Mutating a minibinder against a cyanovirin-N domain-containing protein

The target is a cyanovirin-N domain-containing protein from leotiomyceta: MHLSTILTALTLASSVSAGFANSCSNCRLIINKAVAGYMVCDCKRTDGSTNTNADIHLGRCFGNNNGDLVPQLDGNFVHSCTVDALSPAAEHAWFLSVGCPRNDGSRHSYAVNLNAVGDISNNNGNLQCYGVN

The starting design is a 74-residue minibinder: MEIKAENIELFNEHEAEDYTQFLLLFEGVAVFVELDKDGELEEAQAYTLAGEPAYSDENIKRIAKTFLEAYRAQ

Co-folded model of the target and the binder:
Amino acid sequence: MHLSTILTALTLASSVSAGFANSCSNCRLIINKAVAGYMVCDCKRTDGSTNTNADIHLGRCFGNNNGDLVPQLDGNFVHSCTVDALSPAAEHAWFLSVGCPRNDGSRHSYAVNLNAVGDISNNNGNLQCYGVN
Amino acid sequence: MEIKAENIELFNEHEAEDYTQFLLLFEGVAVFVELDKDGELEEAQAYTLAGEPAYSDENIKRIAKTFLEAYRAQ
């Protein structure tokens, strides 16, 4: 039985230069009641042009583990968590604010820098995590 | 730790029905603050940009309270 990937999330801190924010900008959430967890950015292609509609459903990248947002392919955290805000707090930083229920029903709210966690990258103008969109 | 409100930058304020959230920056560290519907501090957490926890819980709360005092005085 495999243990949680929580420890591997800490090792992603050393890959700041490889994250999507080095080549993507103007990131924003699609905010409407029918759609939660879609992020859209302007992402550079390898030919120097820009895809101004690079999108990803963050539910492909994260799950909810007892109130903690964890990297997990198709973890679908949006089924249980609120997706509250996306903030550009610093150069190459995009903080996603969430509220996730713990197993005991209490709410854990916090923010995570998407450029530091979740294996999100820009592949020739297309956002992906774990090789998927 | 010396905490002055002038060194705490507000990057986002988000008001929901039952809570209000702030994303702050203090000395290169992101500080997340949540107030409940009565305006009382519900959560305060701090992370480096690389995603590592920063500061003690006591100092995180001091940063949040210093910010809130200045914010409410406006």

The site lies mostly on target strands. It offers charge at Asp84 and Arg107, hydroxyl groups at Thr82, Ser87 and Ser109, and nonpolar surface at Ala89, Ala90, Phe95, Tyr110 and Ala111. The binder faces it with four strands and a loop. Below, residues belong to the binder unless marked as the target's. All structures and binding effects here are computed predictions, not measurements.

Would L23A count as an affinity-maturing mutation? No, it sharply erodes predicted affinity. Leu23, on the second strand, rests against target Ser87 and Phe95, and with alanine there the binder has no reliable placement. Shortening the side chain probably removes nonpolar surface needed beside the aromatic ring.

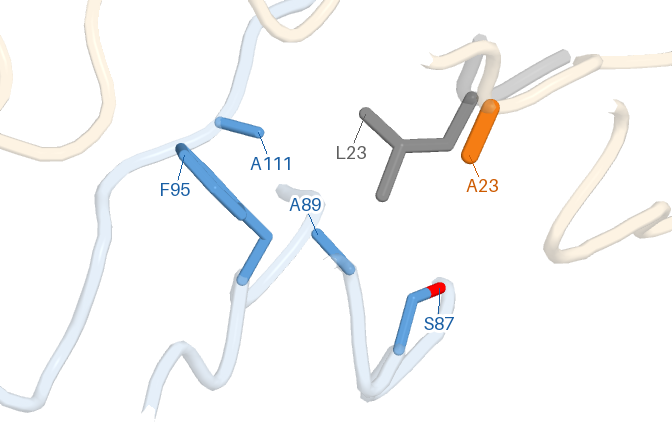
L23A, with the old side chain in gray, the new one in orange, and target Ser87, Ala89, Phe95 and Ala111 in blue. In every panel, a dashed line is a polar contact in that particular model; the text goes by what most predictions agree on, which may be fewer bonds.

What is the expected binding outcome of N12Y? Probably much diminished binding. Asn12, on the first strand, only grazes target Ala85 and Ser87, yet the tyrosine variant has no convincing docked position. A light contact need not mean spare room, and the large ring may not fit.

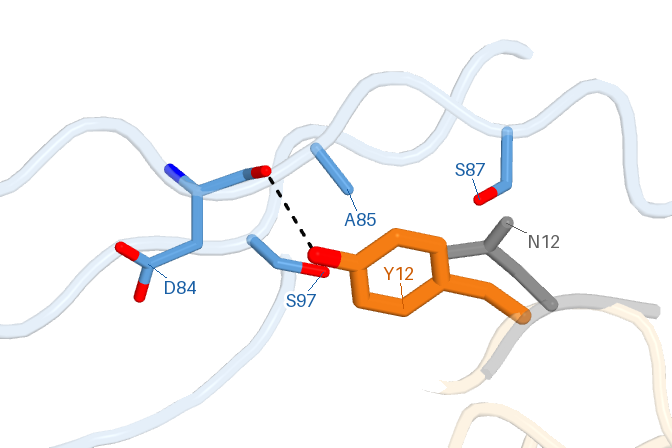
N12Y beside target Asp84, Ala85, Ser87 and Ser97.

Weaker or stronger: the binder with H14K? Much weaker, by prediction. His14, on the first strand, lies against target Asp84 and hydrogen-bonds to its backbone. Lysine could in principle pair with that acid, but the complex becomes uncertain, suggesting that a flexible charged chain is a poor substitute for the compact ring.

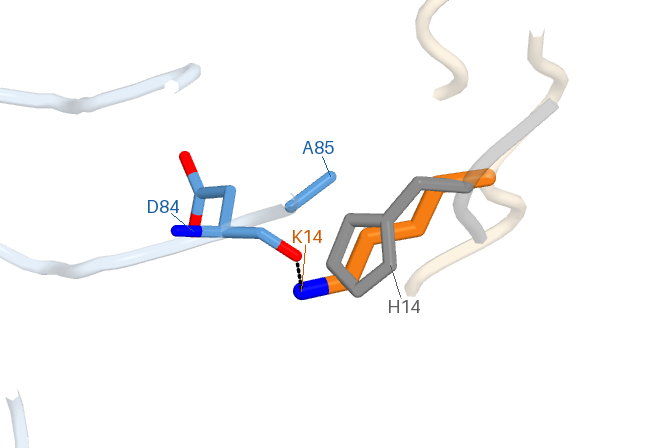
H14K beside target Asp84 and Ala85.

Is A30P likely to harm binding? Yes, it is predicted to be very harmful. Ala30, on the third strand, touches target Phe95, while the proline variant cannot be placed with confidence. Proline lacks a backbone amide hydrogen and restricts backbone angles, so it probably distorts the strand.

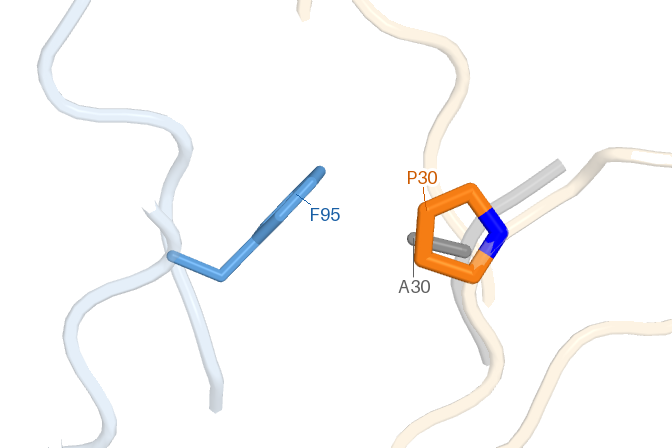
A30P beside target Phe95.

Does H14F make this a better binder? No, it is predicted to make a worse one. Phenylalanine keeps the packing against target Asp84 and reaches target Ala85, and Asn12 gains a hydrogen bond to target Ser87. However, histidine's bond to the target backbone is gone, and the new contacts apparently do not repay it.

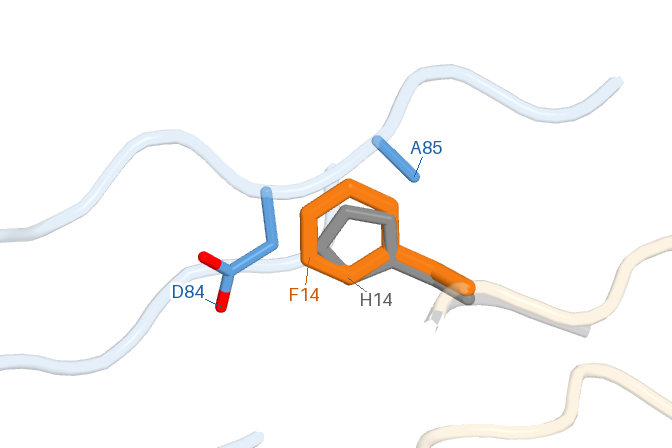
H14F with target Asp84 and Ala85.

What verdict does E34Q earn for binding the target? Unfavorable; predicted binding falls steeply. Glu34, on the third strand, forms a salt bridge with target Arg107 and a hydrogen bond with target Ser109. Glutamine keeps only the hydrogen bond, while Asn12 gains one to target Ser87. Since glutamine and glutamate are nearly the same size, the missing charge is the likely cause.

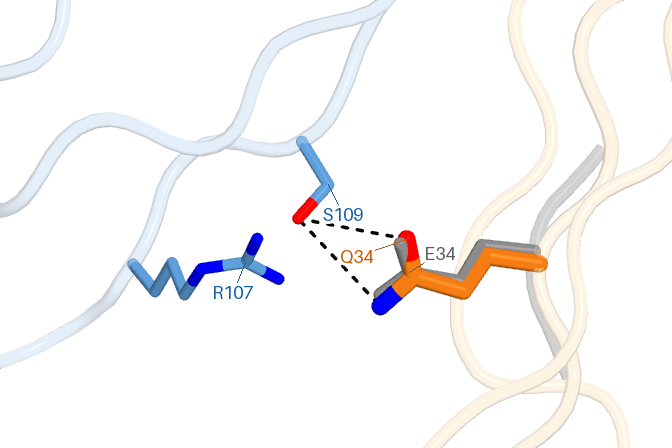
E34Q with target Arg107 and Ser109.

Would G51V mature affinity? No, computed affinity drops a long way. Gly51 sits in a loop without lasting target contact, and the valine variant has no dependable binding arrangement. The contacts do not explain this, though the loop may need a backbone shape that glycine adopts more easily.

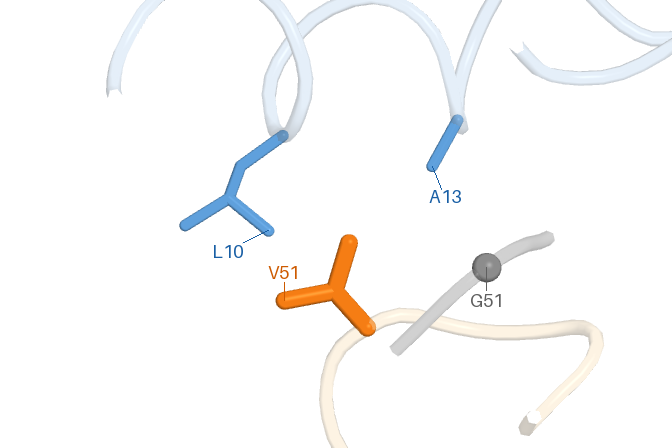
G51V, laid onto the earlier design's pose, with target Leu10 and Ala13.

What should we expect from E34D? Greatly diminished binding, in the prediction. Aspartate retains the charge but is one carbon shorter, and the binder no longer settles clearly on the site. Reaching target Arg107 and Ser109 seems to take glutamate's length as well as its charge.

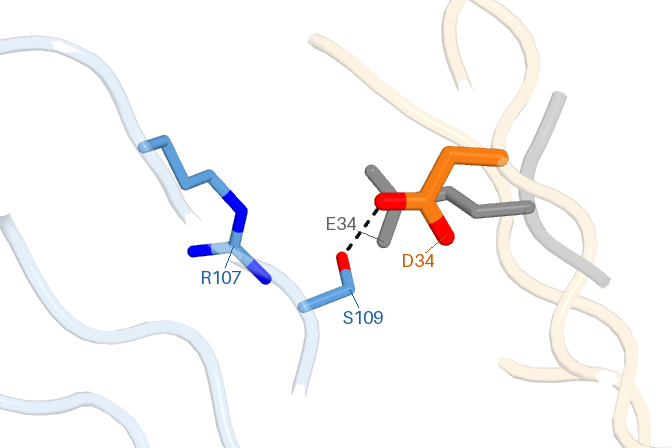
E34D beside target Arg107 and Ser109.

Is the binder weaker or stronger with F32L+Y47I? It is modelled as far weaker. Phe32, on the third strand, covers target Ser109, Tyr110 and Ala111, while Tyr47, on the fourth, just brushes that alanine. With both rings replaced, the docking is uncertain. Their broad faces may suit this stretch, but the trial cannot divide the blame.

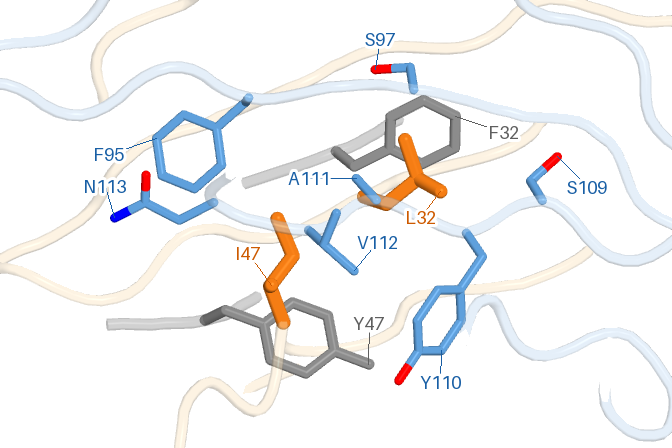
F32L+Y47I with target residues including Phe95, Ser109, Tyr110 and Ala111.

Is A30V+D36N likely to be harmful? No, it is predicted to be beneficial, and this design replaces the start as the running best. Val30 meets target Phe95 as alanine did, and position 36, on the same strand, has no lasting target contact before or after. Phe11 loses contact with target Pro88, and Leu49 with target Phe95. Valine's greater bulk and preference for strands may help, as may removing the charge at 36, but neither mutation is tested alone.

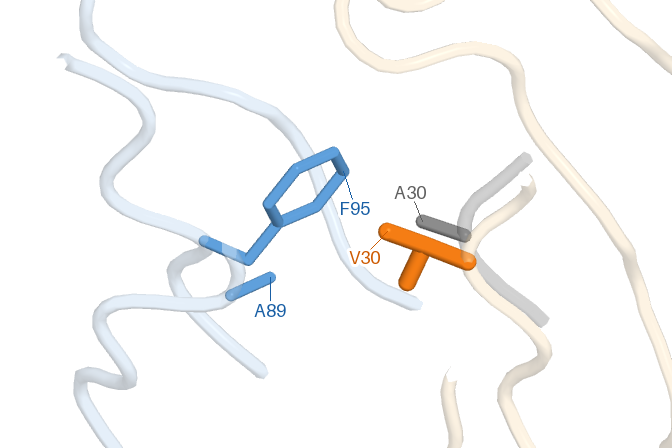
A30V with target Ala89 and Phe95.

Does Q45N make a better binder? Yes, by prediction it does, and it joins A30V+D36N in the running best. On the fourth strand, Asn45 preserves glutamine's hydrogen bond to the backbone of target Ser109 and adds packing against target Tyr110. Phe11 and Asn12 now engage target Ser87, although Leu23 leaves target Phe95. The shorter amide may let the strands sit more snugly together.

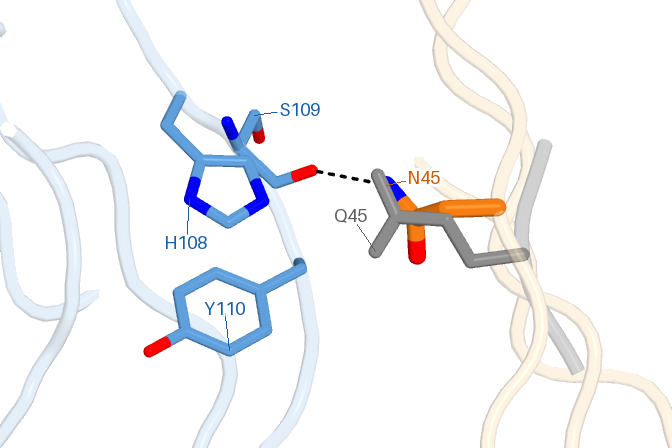
Q45N with target His108, Ser109 and Tyr110.

What is the verdict on A50L? Neutral; predicted binding is about flat, and the mutation is not kept. Alanine and leucine at this loop position both merely skim target Ala116, so the extra carbons seem to find nothing to bury themselves against.

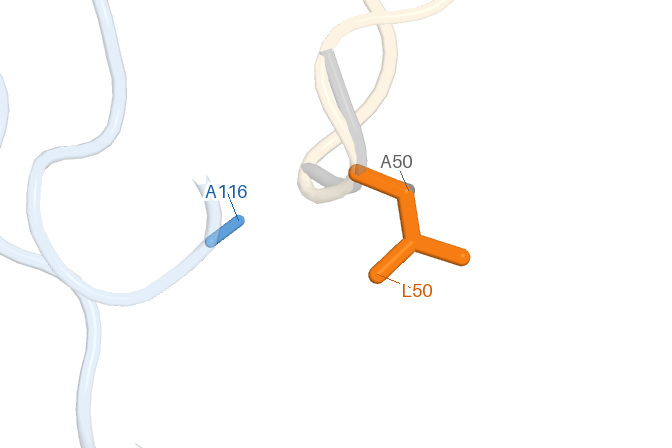
A50L beside target Ala116.

Would F32L alone be affinity-maturing? No, it erodes predicted affinity. In the running best, Phe32 lies against target Ser109 and Tyr110. Leucine keeps these and adds target Ser97 and Ala111, and Tyr19 and Glu34 also gain contacts, but Phe11 and Asn12 lose target Ser87. Touching more residues need not mean fitting better, and the flat ring may simply match this surface more closely.

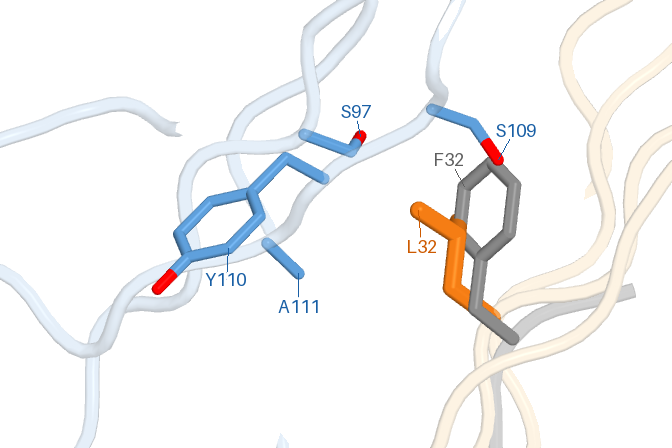
F32L with target Ser97, Ser109, Tyr110 and Ala111.

What binding outcome is expected of N12S+H14K? Probably a large loss. Ser12 still hydrogen-bonds to target Ser87, and Lys14 to the backbone of target Asp84, but both lose the packing of their predecessors. Tyr19 also lets go of target Arg107. Hydrogen bonds alone appear insufficient here, and the earlier H14K trial suggests that lysine could account for much of the damage.

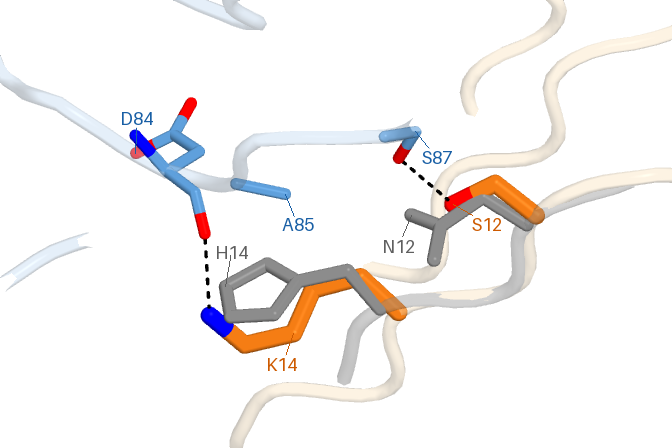
N12S+H14K with target Asp84, Ala85 and Ser87.

Weaker or stronger: the binder with V30I+E34K? Far weaker, as computed. Ile30 stays against target Phe95, but Lys34 gives up the salt bridge to target Arg107 and scarcely reaches target Ser109. Tyr19 loses its hydrogen bond to that arginine and its packing against target Asp84. Charge reversal is the likelier culprit, given E34Q, and isoleucine's own effect is unknown.

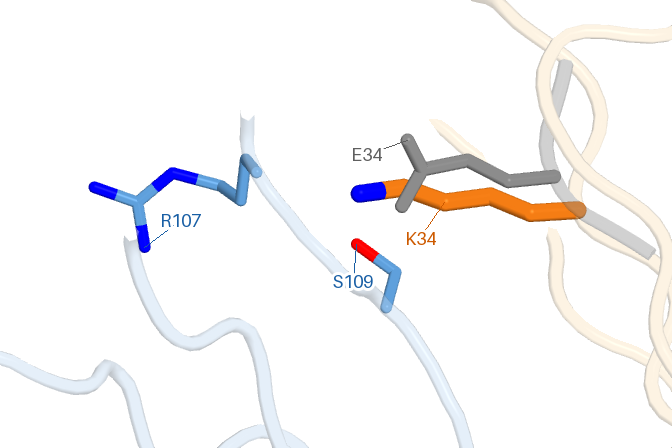
E34K with target Arg107 and Ser109.

Is V30A+E43R likely to hurt binding? Yes, it is predicted to do harm. Ala30 still touches target Phe95. Glu43, on the fourth strand, only skirts target Arg107, His108 and Ser109, whereas Arg43 leans on that serine and brings positive charge near the target's arginine. Repulsion is plausible, but the loss of valine may also contribute.

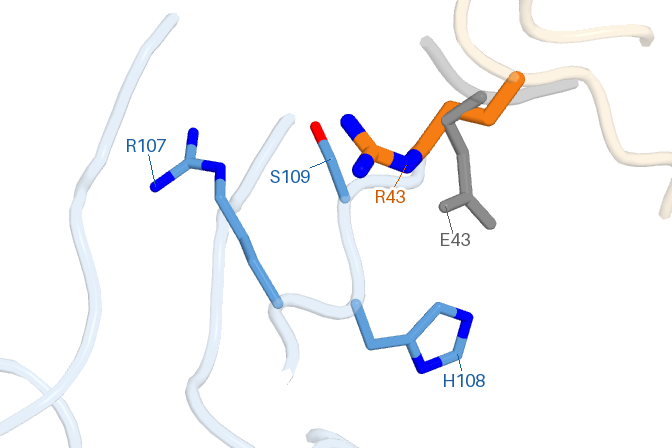
E43R with target Arg107, His108 and Ser109.

Does F11L+Q21N improve the binder? Yes, it is predicted to, and both mutations enter the running best. On the first strand, Leu11 keeps phenylalanine's contact with target Ala89 but not with target Ser87. On the second, Asn21 keeps glutamine's hydrogen bond to target Asp84 without the packing. Tyr19 gains a hydrogen bond to target Thr82, and Leu23 returns to target Phe95. Against this, Asn12 loses target Ser87, His14 loses target Ala85, and Glu34 comes near the like-charged target Asp84. The smaller side chains may allow a better overall seating, though neither can be credited separately.

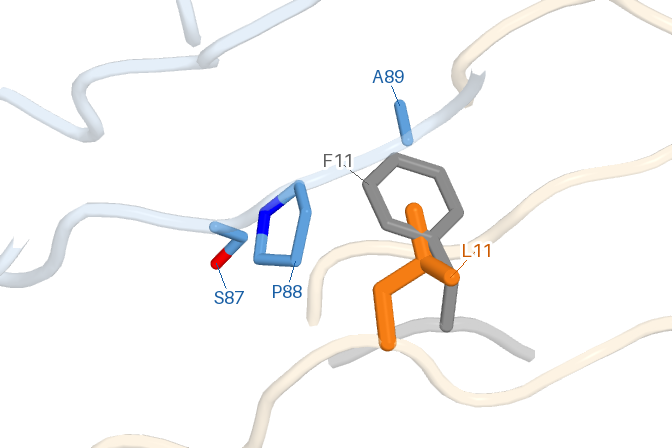
F11L with target Ser87, Pro88 and Ala89.

What verdict would you give V30D+F32G? Unfavorable; modelled binding goes far down. Val30 contacts target Phe95, and Phe32 target Ser109 and Tyr110, but the variant yields no trustworthy complex. Burying an acid beside an aromatic ring is costly, while glycine removes a side chain and can loosen a strand, so either might be responsible.

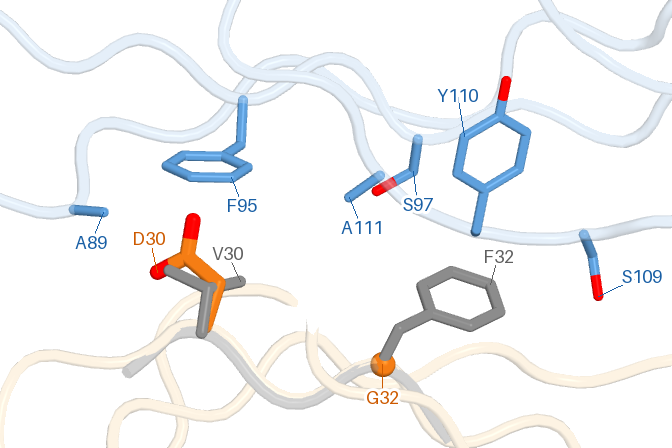
V30D+F32G, laid onto the earlier design's pose, with target residues including Phe95, Ser109 and Tyr110.

Would F32D+E34N be considered affinity-maturing? No, predicted affinity erodes severely, and the binder's position becomes uncertain. Aspartate puts a charge where the ring lay against target Ser109 and Tyr110, and asparagine cannot form glutamate's salt bridge with target Arg107. An acid at 32 apparently cannot make up for those losses.

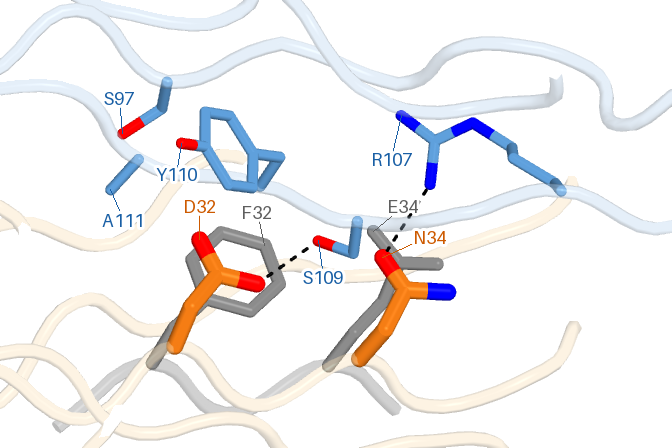
F32D+E34N with target Ser97, Arg107, Ser109, Tyr110 and Ala111.

The best design overall carries F11L+Q21N+A30V+D36N+Q45N. It is predicted to bind far better than the start, with a confidently modelled interface. Its sequence is: MEIKAENIELLNEHEAEDYTNFLLLFEGVVVFVELNKDGELEEANAYTLAGEPAYSDENIKRIAKTFLEAYRAQ

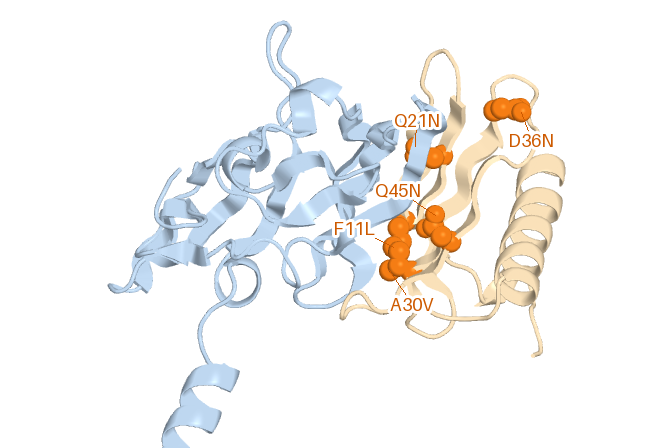
The whole final complex, with the target in pale blue, the binder in pale orange and the side chains that differ from the start as orange spheres.

The predictions favor a binder that meets this target's polar groups with side chains of suitable length and charge. Glu34 is the clearest case, reaching target Arg107 and Ser109 where both a neutral and a shorter replacement fare badly. Around target Asp84, the favored design uses His14, a ring that both packs and hydrogen-bonds, along with Asn21 and Tyr19, which also bonds to target Thr82 and Arg107. At 45, a short amide suits the backbone of target Ser109 and the neighboring Tyr110.

For packing, the predictions favor an aromatic ring at 32, joined by Tyr47 against target Tyr110. Aliphatic Leu23, Val30 and Leu49 gather around target Phe95, with the backbone of Leu49 bonding to target Asn113, and Leu11 covers target Ala89. They argue against trimming Leu23, putting lysine or phenylalanine at 14, a bulky ring at 12, proline at 30 or valine at 51. Less certainly, since those mutations come in pairs, they also discourage acids at 30 and 32 and positive charge near target Arg107.